Interviewer: The starting design is a minibinder against a bacterial plasmid stabilization protein.

Target: MNYAFHPEALQEYLDGVSWYAHISPRVAEAFILDAEGAIERILTHPRAWPVLEDDVRRCLLKRFPFAIYYCIEDAAITLYAVMHTSRRPGYWRSRTE

Starting binder: SNKGFILIIAKRLPEIGENSFKSPKLQKLLERLFEAIDKGASVSEIEKIIKEIEEEVKKQGPSPKTNQMQIKLRIIERQLARQ

This is the structural model for those sequences.
Amino acid sequence: MNYAFHPEALQEYLDGVSWYAHISPRVAEAFILDAEGAIERILTHPRAWPVLEDDVRRCLLKRFPFAIYYCIEDAAITLYAVMHTSRRPGYWRSRTE
Amino acid sequence: SNKGFILIIAKRLPEIGENSFKSPKLQKLLERLFEAIDKGASVSEIEKIIKEIEEEVKKQGPSPKTNQMQIKLRIIERQLARQ
């Protein structure tokens, strides 16, 4: 099963990487590994997390305060948000339409 | 500090490529990328190598591994632009 980032979700991920890289290279590496681990869990068990709304599911990172919002679309997964958990959910709804 | 992070990312690329794609050309390009960054090559030279890698990765077809590689290359490019 493959995956793709929605363009705005990719921007959120890259912004997060840059933010942690500004703090230290080691923290940014840990963030990347945590995010990649979450994506791997999604790809391996795409239906393990409950549908929240409109077929959107959420996987939390293990070490960092971020969540990945995604949908299963046929043979692929689309990542619609890489959201800091302090943000109010729902701002990404238009990305699924 | 920025170079150190970029080297961390670039160091992991050969592992992904070696077991995923079976392309000696790609492996040599990935080694060239790490060496160029480590030796302080110009941004222009590094970006040229990245473009060659992207073309070779595209030949492998879409997969989670090609996607992972492309995203890491994108991270490197973005960090280079901050210099």

How does it sit?

Designer: Every structure and binding effect here is predicted, not measured. From the binder's first helix, Phe5 rests on a largely nonpolar target patch, and Arg12 forms a salt bridge with target Glu29. Its fifth helix runs from target Tyr3 across to Leu14, Asp15 and Ser18. Each candidate is compared with the parent sequence, the best design so far.

Interviewer: Take asparagine in place of Phe5 and valine in place of Ile75. Both originals touch target Val17 and Ile32, and Phe5 also covers Ala21, Pro25 and Ala28. Is that an upgrade?

Designer: No, a large predicted downgrade, with no reliable binding arrangement. Both changes remove nonpolar bulk, probably leaving that patch poorly covered.

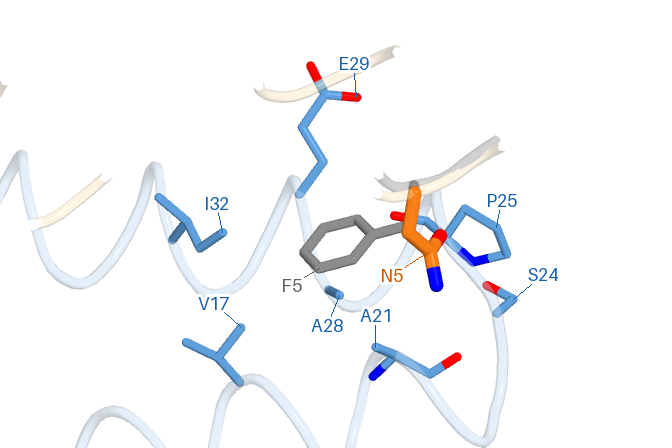
Asparagine in place of Phe5, overlaid on the parent pose near target Val17, Pro25 and Ile32, with the old side chain gray, the new orange and target residues blue. The close-ups each come from a single predicted structure, whose polar contacts are dashed; the text follows the consensus of the predictions, so the two can differ.

Interviewer: What happens to affinity with tryptophan in place of Phe5, arginine in place of Gln68 and alanine in place of Gln79? Gln68 grazes target Tyr3 and Glu36; Gln79 hydrogen-bonds to target Ser18.

Designer: Predicted affinity holds about steady, so the parent stays. The binder shifts: Trp5 covers target Leu14, Val17, Ser18 and Ala21, Ala79 meets Leu14, and Arg68 makes only glancing contact. Binder Pro64 loses its partners, so gains and losses may cancel.

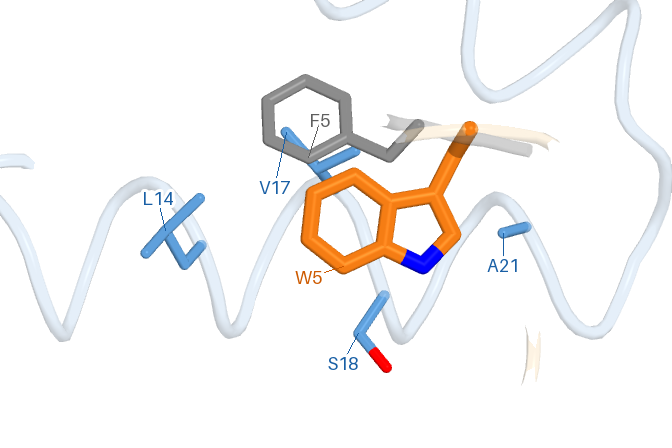
Tryptophan in place of Phe5 near target Leu14, Val17, Ser18 and Ala21, with the parent overlaid on the new pose.

Interviewer: Pro64 lies against target Asn2, Tyr3 and Leu43, and Asn67 hydrogen-bonds to that tyrosine's backbone. Any benefit from phenylalanine in place of Pro64 and glutamate in place of Asn67?

Designer: None; they're a major predicted liability. Phe64 reaches target Ile39 and Glu40, but Glu67 loses the backbone bond, which the added packing may not repay.

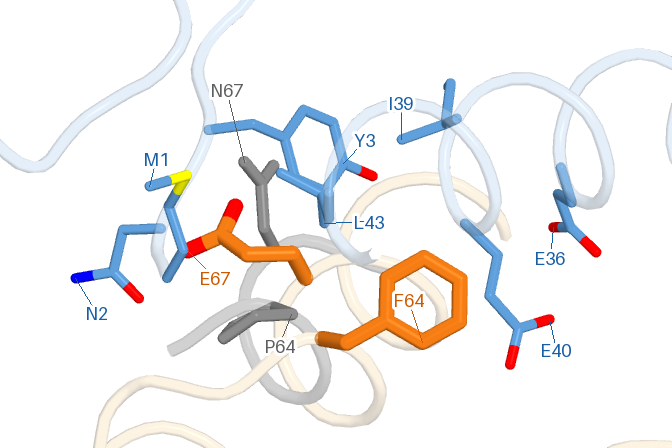
Phenylalanine in place of Pro64 and glutamate in place of Asn67, near target Tyr3, Ile39 and Leu43.

Interviewer: My budget only covers improvements. Does histidine in place of both Phe5, on the nonpolar patch, and Gln68, at the interface's edge, qualify?

Designer: It doesn't; predicted binding drops sharply. His68 gains hydrogen bonds to target Tyr3 and Glu40, but His5 keeps only Pro25. A smaller, polar ring probably suits that patch badly.

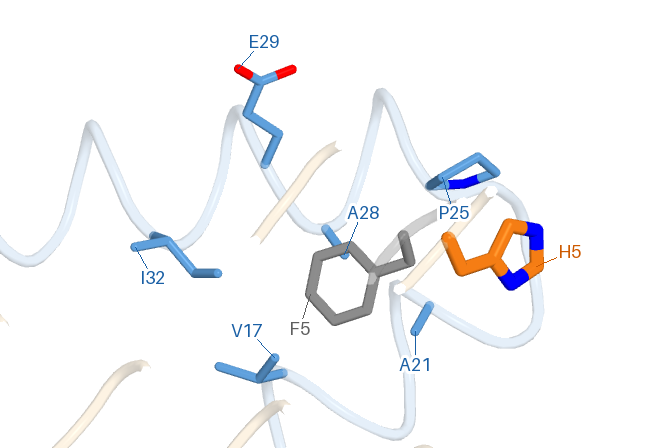
Histidine in place of Phe5, near target Val17, Pro25 and Ile32.

Interviewer: Does tryptophan in place of Phe5, with asparagine in place of Pro64, strengthen the hold? The originals touch the patch and the target's N-terminal end, respectively.

Designer: No, modelled binding gets far weaker, with no dependable pose. Tryptophan was tolerated in other company, so losing the rigid proline may matter, though that isn't isolated.

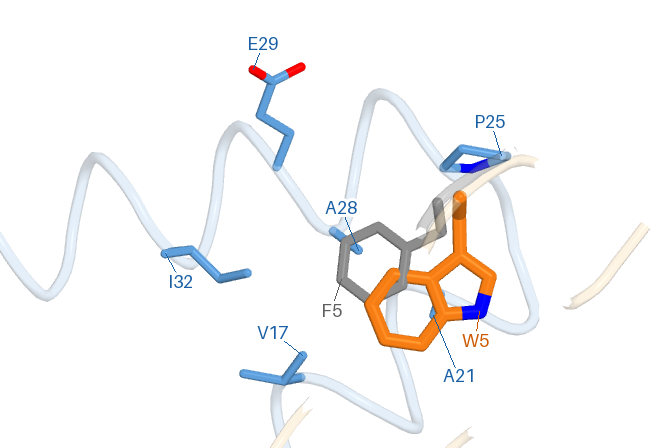
Tryptophan in place of Phe5, near target Val17, Ala21 and Ile32.

Interviewer: Tell me whether binding changes with tryptophan in place of Ile71, glutamine in place of Arg78 and serine in place of Arg82. Ile71 touches the target's Tyr3, Phe5 and Tyr13; Arg78 bonds to its Asp15 and Leu14 backbone; Arg82 brushes its Ser18.

Designer: It seems to: predicted binding weakens greatly. Trp71 trades target Tyr13 for Leu10, and Ser82 loses contact. Gln78 hydrogen-bonds to target Ser18, but being neutral it forfeits the Asp15 salt bridge, a plausible cost.

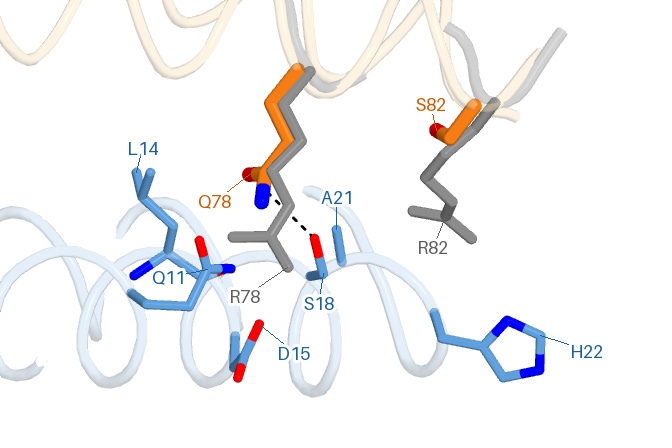
Glutamine in place of Arg78 and serine in place of Arg82, near target Leu14, Asp15 and Ser18.

Interviewer: Is methionine in place of Phe5, lysine in place of Asn67 and tyrosine in place of Arg78 an upgrade? The originals engage the target's patch, Tyr3 and Asp15.

Designer: No, a steep predicted downgrade, without a credible pose. Separate anchor points change together, so the blame can't be divided.

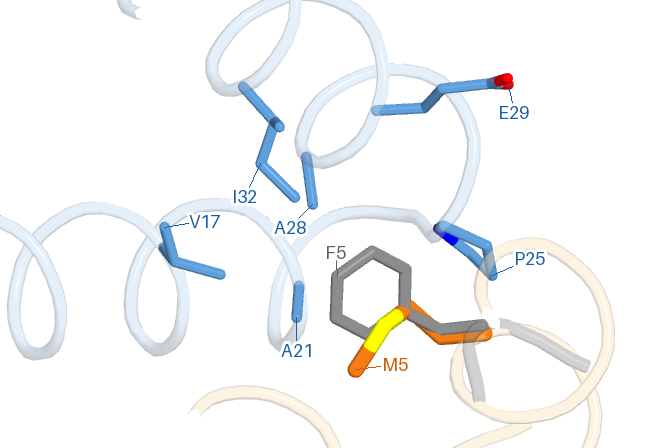
Methionine in place of Phe5, overlaid on the parent pose near target Val17 and Ile32.

Interviewer: Ile8 touches target Pro25 and Glu29, Asn67 holds Tyr3, and Arg74 leans on Leu14. What happens with alanine in place of Ile8, arginine in place of Asn67 and asparagine in place of Arg74?

Designer: Predicted affinity falls a long way, and the placement is uncertain. Shortening positions 8 and 74 probably sacrifices packing, while arginine may be too long for the backbone bond.

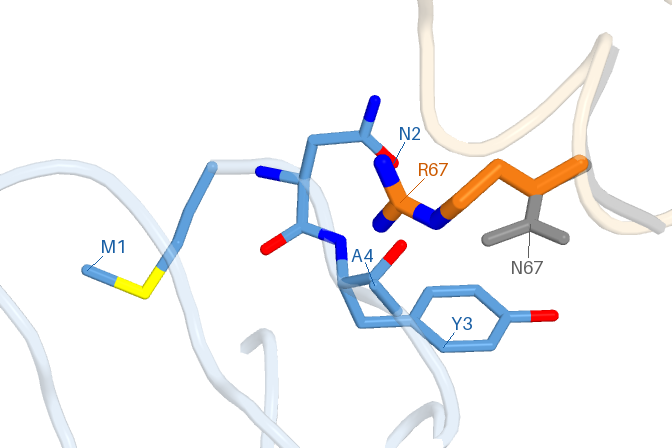
Arginine in place of Asn67, overlaid on the parent pose near target Asn2 and Tyr3.

Interviewer: Any benefit from glutamate in place of Ser1, methionine in place of Asn67 and serine in place of Arg82? Beside Asn67's backbone bond, the serine and arginine only skim target Pro25 and Ser18.

Designer: None; the computed penalty is large, and no trustworthy pose emerges. Methionine's side chain can't replace that hydrogen bond, making it the likeliest suspect.

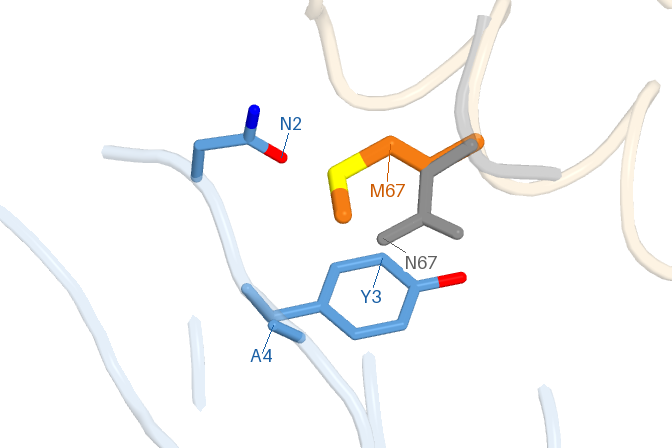
Methionine in place of Asn67, overlaid on the parent pose near target Asn2 and Tyr3.

Interviewer: Does tryptophan in place of Phe5, threonine in place of Ile8 and histidine in place of Pro64 earn my budget? The first two originals share target Pro25; the proline meets target Tyr3.

Designer: It doesn't; expected binding goes far down, with no convincing arrangement. Polar replacements at 8 and 64 may loosen both contact regions.

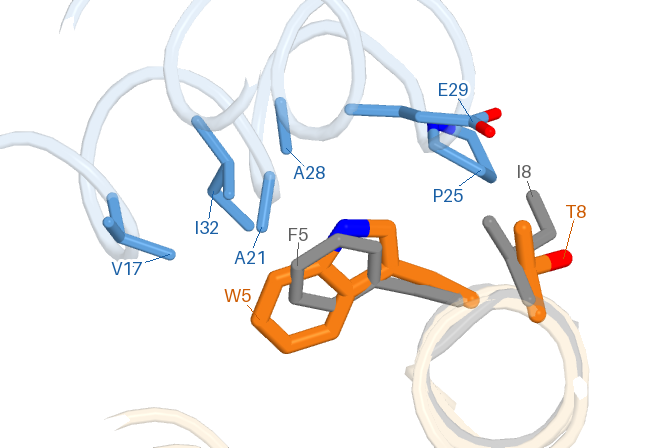
Tryptophan in place of Phe5 and threonine in place of Ile8, near target Pro25 and Glu29.

Interviewer: Back to the residues holding the target's patch, Tyr3 and Asp15. Does tyrosine in place of Phe5, leucine in place of Asn67 and isoleucine in place of Arg78 strengthen binding?

Designer: No, it's predicted to be much weaker, and the pose is unresolved. Leucine and isoleucine offer neither side-chain hydrogen bonds nor charge, which could explain it regardless of the tyrosine.

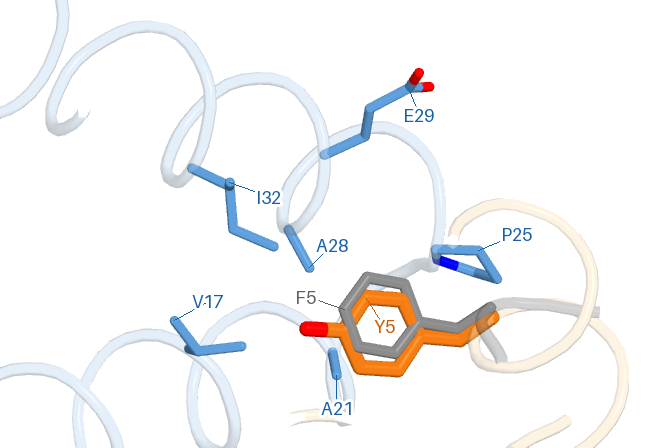
Tyrosine in place of Phe5, overlaid on the parent pose near target Val17 and Ala28.

Interviewer: Tell me about leucine in place of Phe21, tyrosine in place of Phe34 and threonine in place of Ile71. Only the isoleucine steadily touches the target, at its Tyr3, Phe5 and Tyr13.

Designer: Predicted binding improves, and this becomes the parent sequence. Thr71 keeps only target Tyr13, binder Gln68 settles against target Glu36, and Leu21 and Tyr34 stay off the interface. The contacts don't clearly explain the gain.

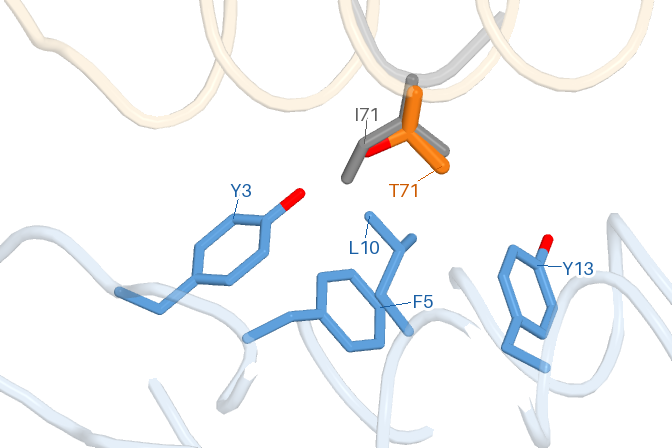
Threonine in place of Ile71, near target Tyr3, Phe5 and Tyr13.

Interviewer: In this parent, Ser63 grazes target Asn2, while Asn67 hydrogen-bonds to both Asn2 and the Tyr3 backbone. Is histidine in place of both Ser63 and Asn67 an upgrade?

Designer: No, a large predicted downgrade, in a different pose. His63 loses contact, and His67 merely touches target Asn2. Its ring may not fit the geometry those bonds need.

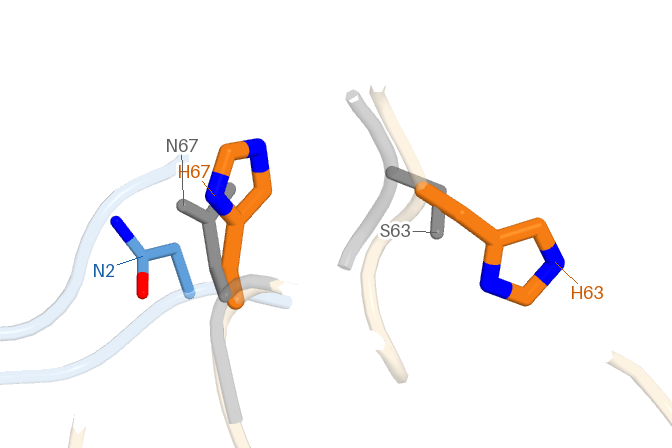
Histidine in place of Asn67 and Ser63 near target Asn2, with the parent overlaid on the new pose.

Interviewer: What happens with tyrosine in place of Ile8, which touches target Pro25 and Glu29, and aspartate in place of Asn67, which bonds to Asn2 and Tyr3?

Designer: Predicted affinity falls. Tyr8 keeps only target Glu29, and Asp67 keeps the Tyr3 bond but not Asn2. Binder Gln68 also loses a hydrogen bond to target Glu36. These losses may add up.

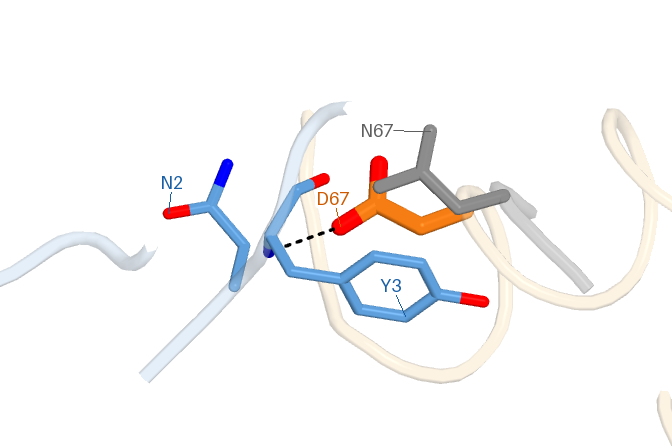
Aspartate in place of Asn67, near target Asn2 and Tyr3.

Interviewer: Any benefit from leucine in place of Gln70, which has no steady partner, and tyrosine in place of Lys72, which forms a salt bridge with target Glu36?

Designer: Yes, a predicted benefit, and both carry forward. Tyr72 lies against target Ile32 and hydrogen-bonds to Glu36, which also gains a salt bridge from binder Arg12. Tyrosine plausibly suits this mixed nonpolar and acidic spot, though Leu70, still off the interface, could favor the helix.

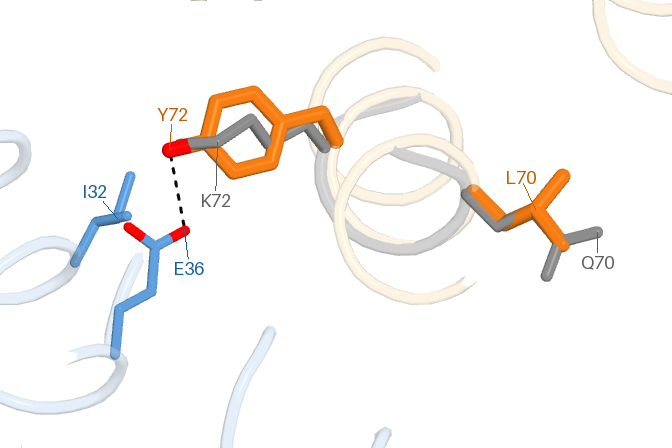
Tyrosine in place of Lys72 and leucine in place of Gln70, near target Ile32 and Glu36.

Interviewer: Does glutamate in place of Gly4, which lacks steady contact, qualify for my budget alongside threonine in place of Asn67, the partner of target Asn2 and Tyr3?

Designer: It qualifies; predicted binding goes up, giving a new parent. Glu4 reaches target Pro25, and replacing glycine may steady the helix. Thr67 drops the Asn2 bond but keeps the Tyr3 backbone bond, suggesting a short polar side chain can suffice. Neither change is isolated.

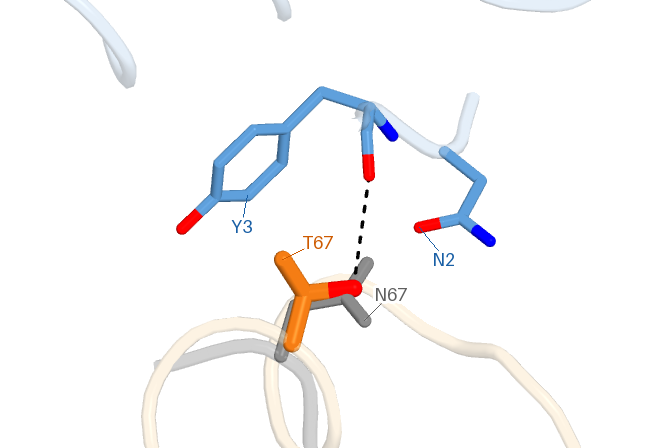
Threonine in place of Asn67, near target Asn2 and Tyr3.

Interviewer: Does serine in place of Ile53, glutamate in place of Arg74 and glutamine in place of Arg82 strengthen the hold? Ile53 is off the interface; the arginines now rest on target Leu14 and Ser18.

Designer: No, modelled binding gets weaker. None of the replacements makes steady contact, and the binder shifts, pulling its Glu4 and Phe5 off target Pro25. Losing positive charge near target Asp15 may contribute, as may a less stable binder fold.

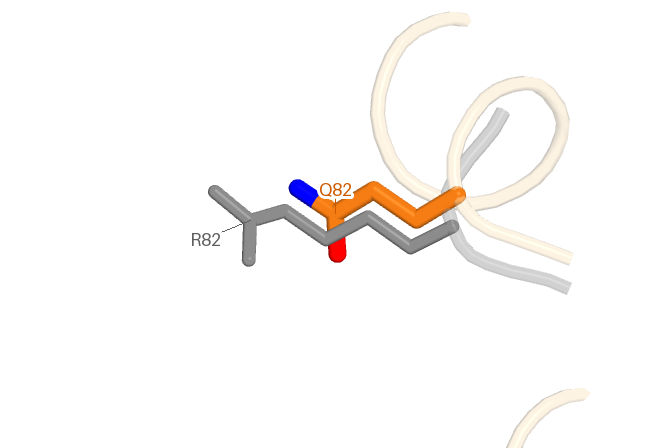
Glutamine in place of Arg82, with the parent overlaid on the new pose and no target residue close enough to draw.

Interviewer: Which design comes out best?

Designer: The one carrying Glu4, Leu21, Tyr34, Thr67, Leu70, Thr71 and Tyr72. It is predicted to bind far better than the start, with a confidently modelled interface.

Final binder: SNKEFILIIAKRLPEIGENSLKSPKLQKLLERLYEAIDKGASVSEIEKIIKEIEEEVKKQGPSPKTTQMLTYLRIIERQLARQ

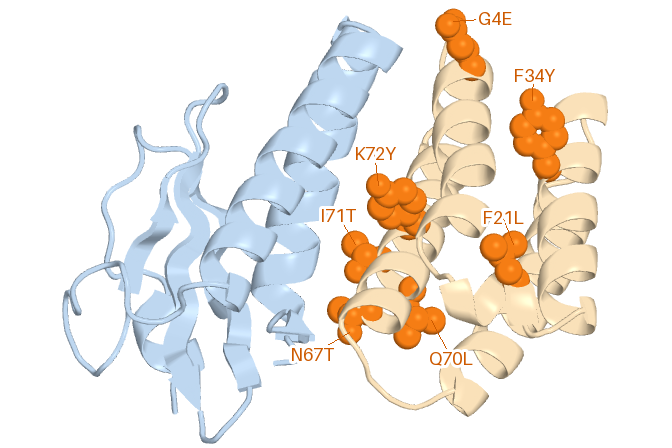
The final complex, with the target pale blue, the binder pale orange and changed side chains as orange spheres.

Interviewer: So what does this target want?

Designer: The predictions favor phenylalanine at binder position 5 and isoleucine at 75 over target Val17 and Ile32, with Ile8 alongside. At the target's N-terminal end, they favor Pro64 and a short, neutral hydrogen-bonding residue at 67 for the Tyr3 backbone. Threonine is enough at 71, and tyrosine at 72 serves both target Ile32 and Glu36. Arginines at 12 and 78 pair with target Glu29 and Asp15, while those at 74 and 82 add packing.

They disfavor small polar residues at 5, bulky, nonpolar or charged ones at 67, and removing the fifth helix's arginines. Since the changes come in groups, each preference remains an inference.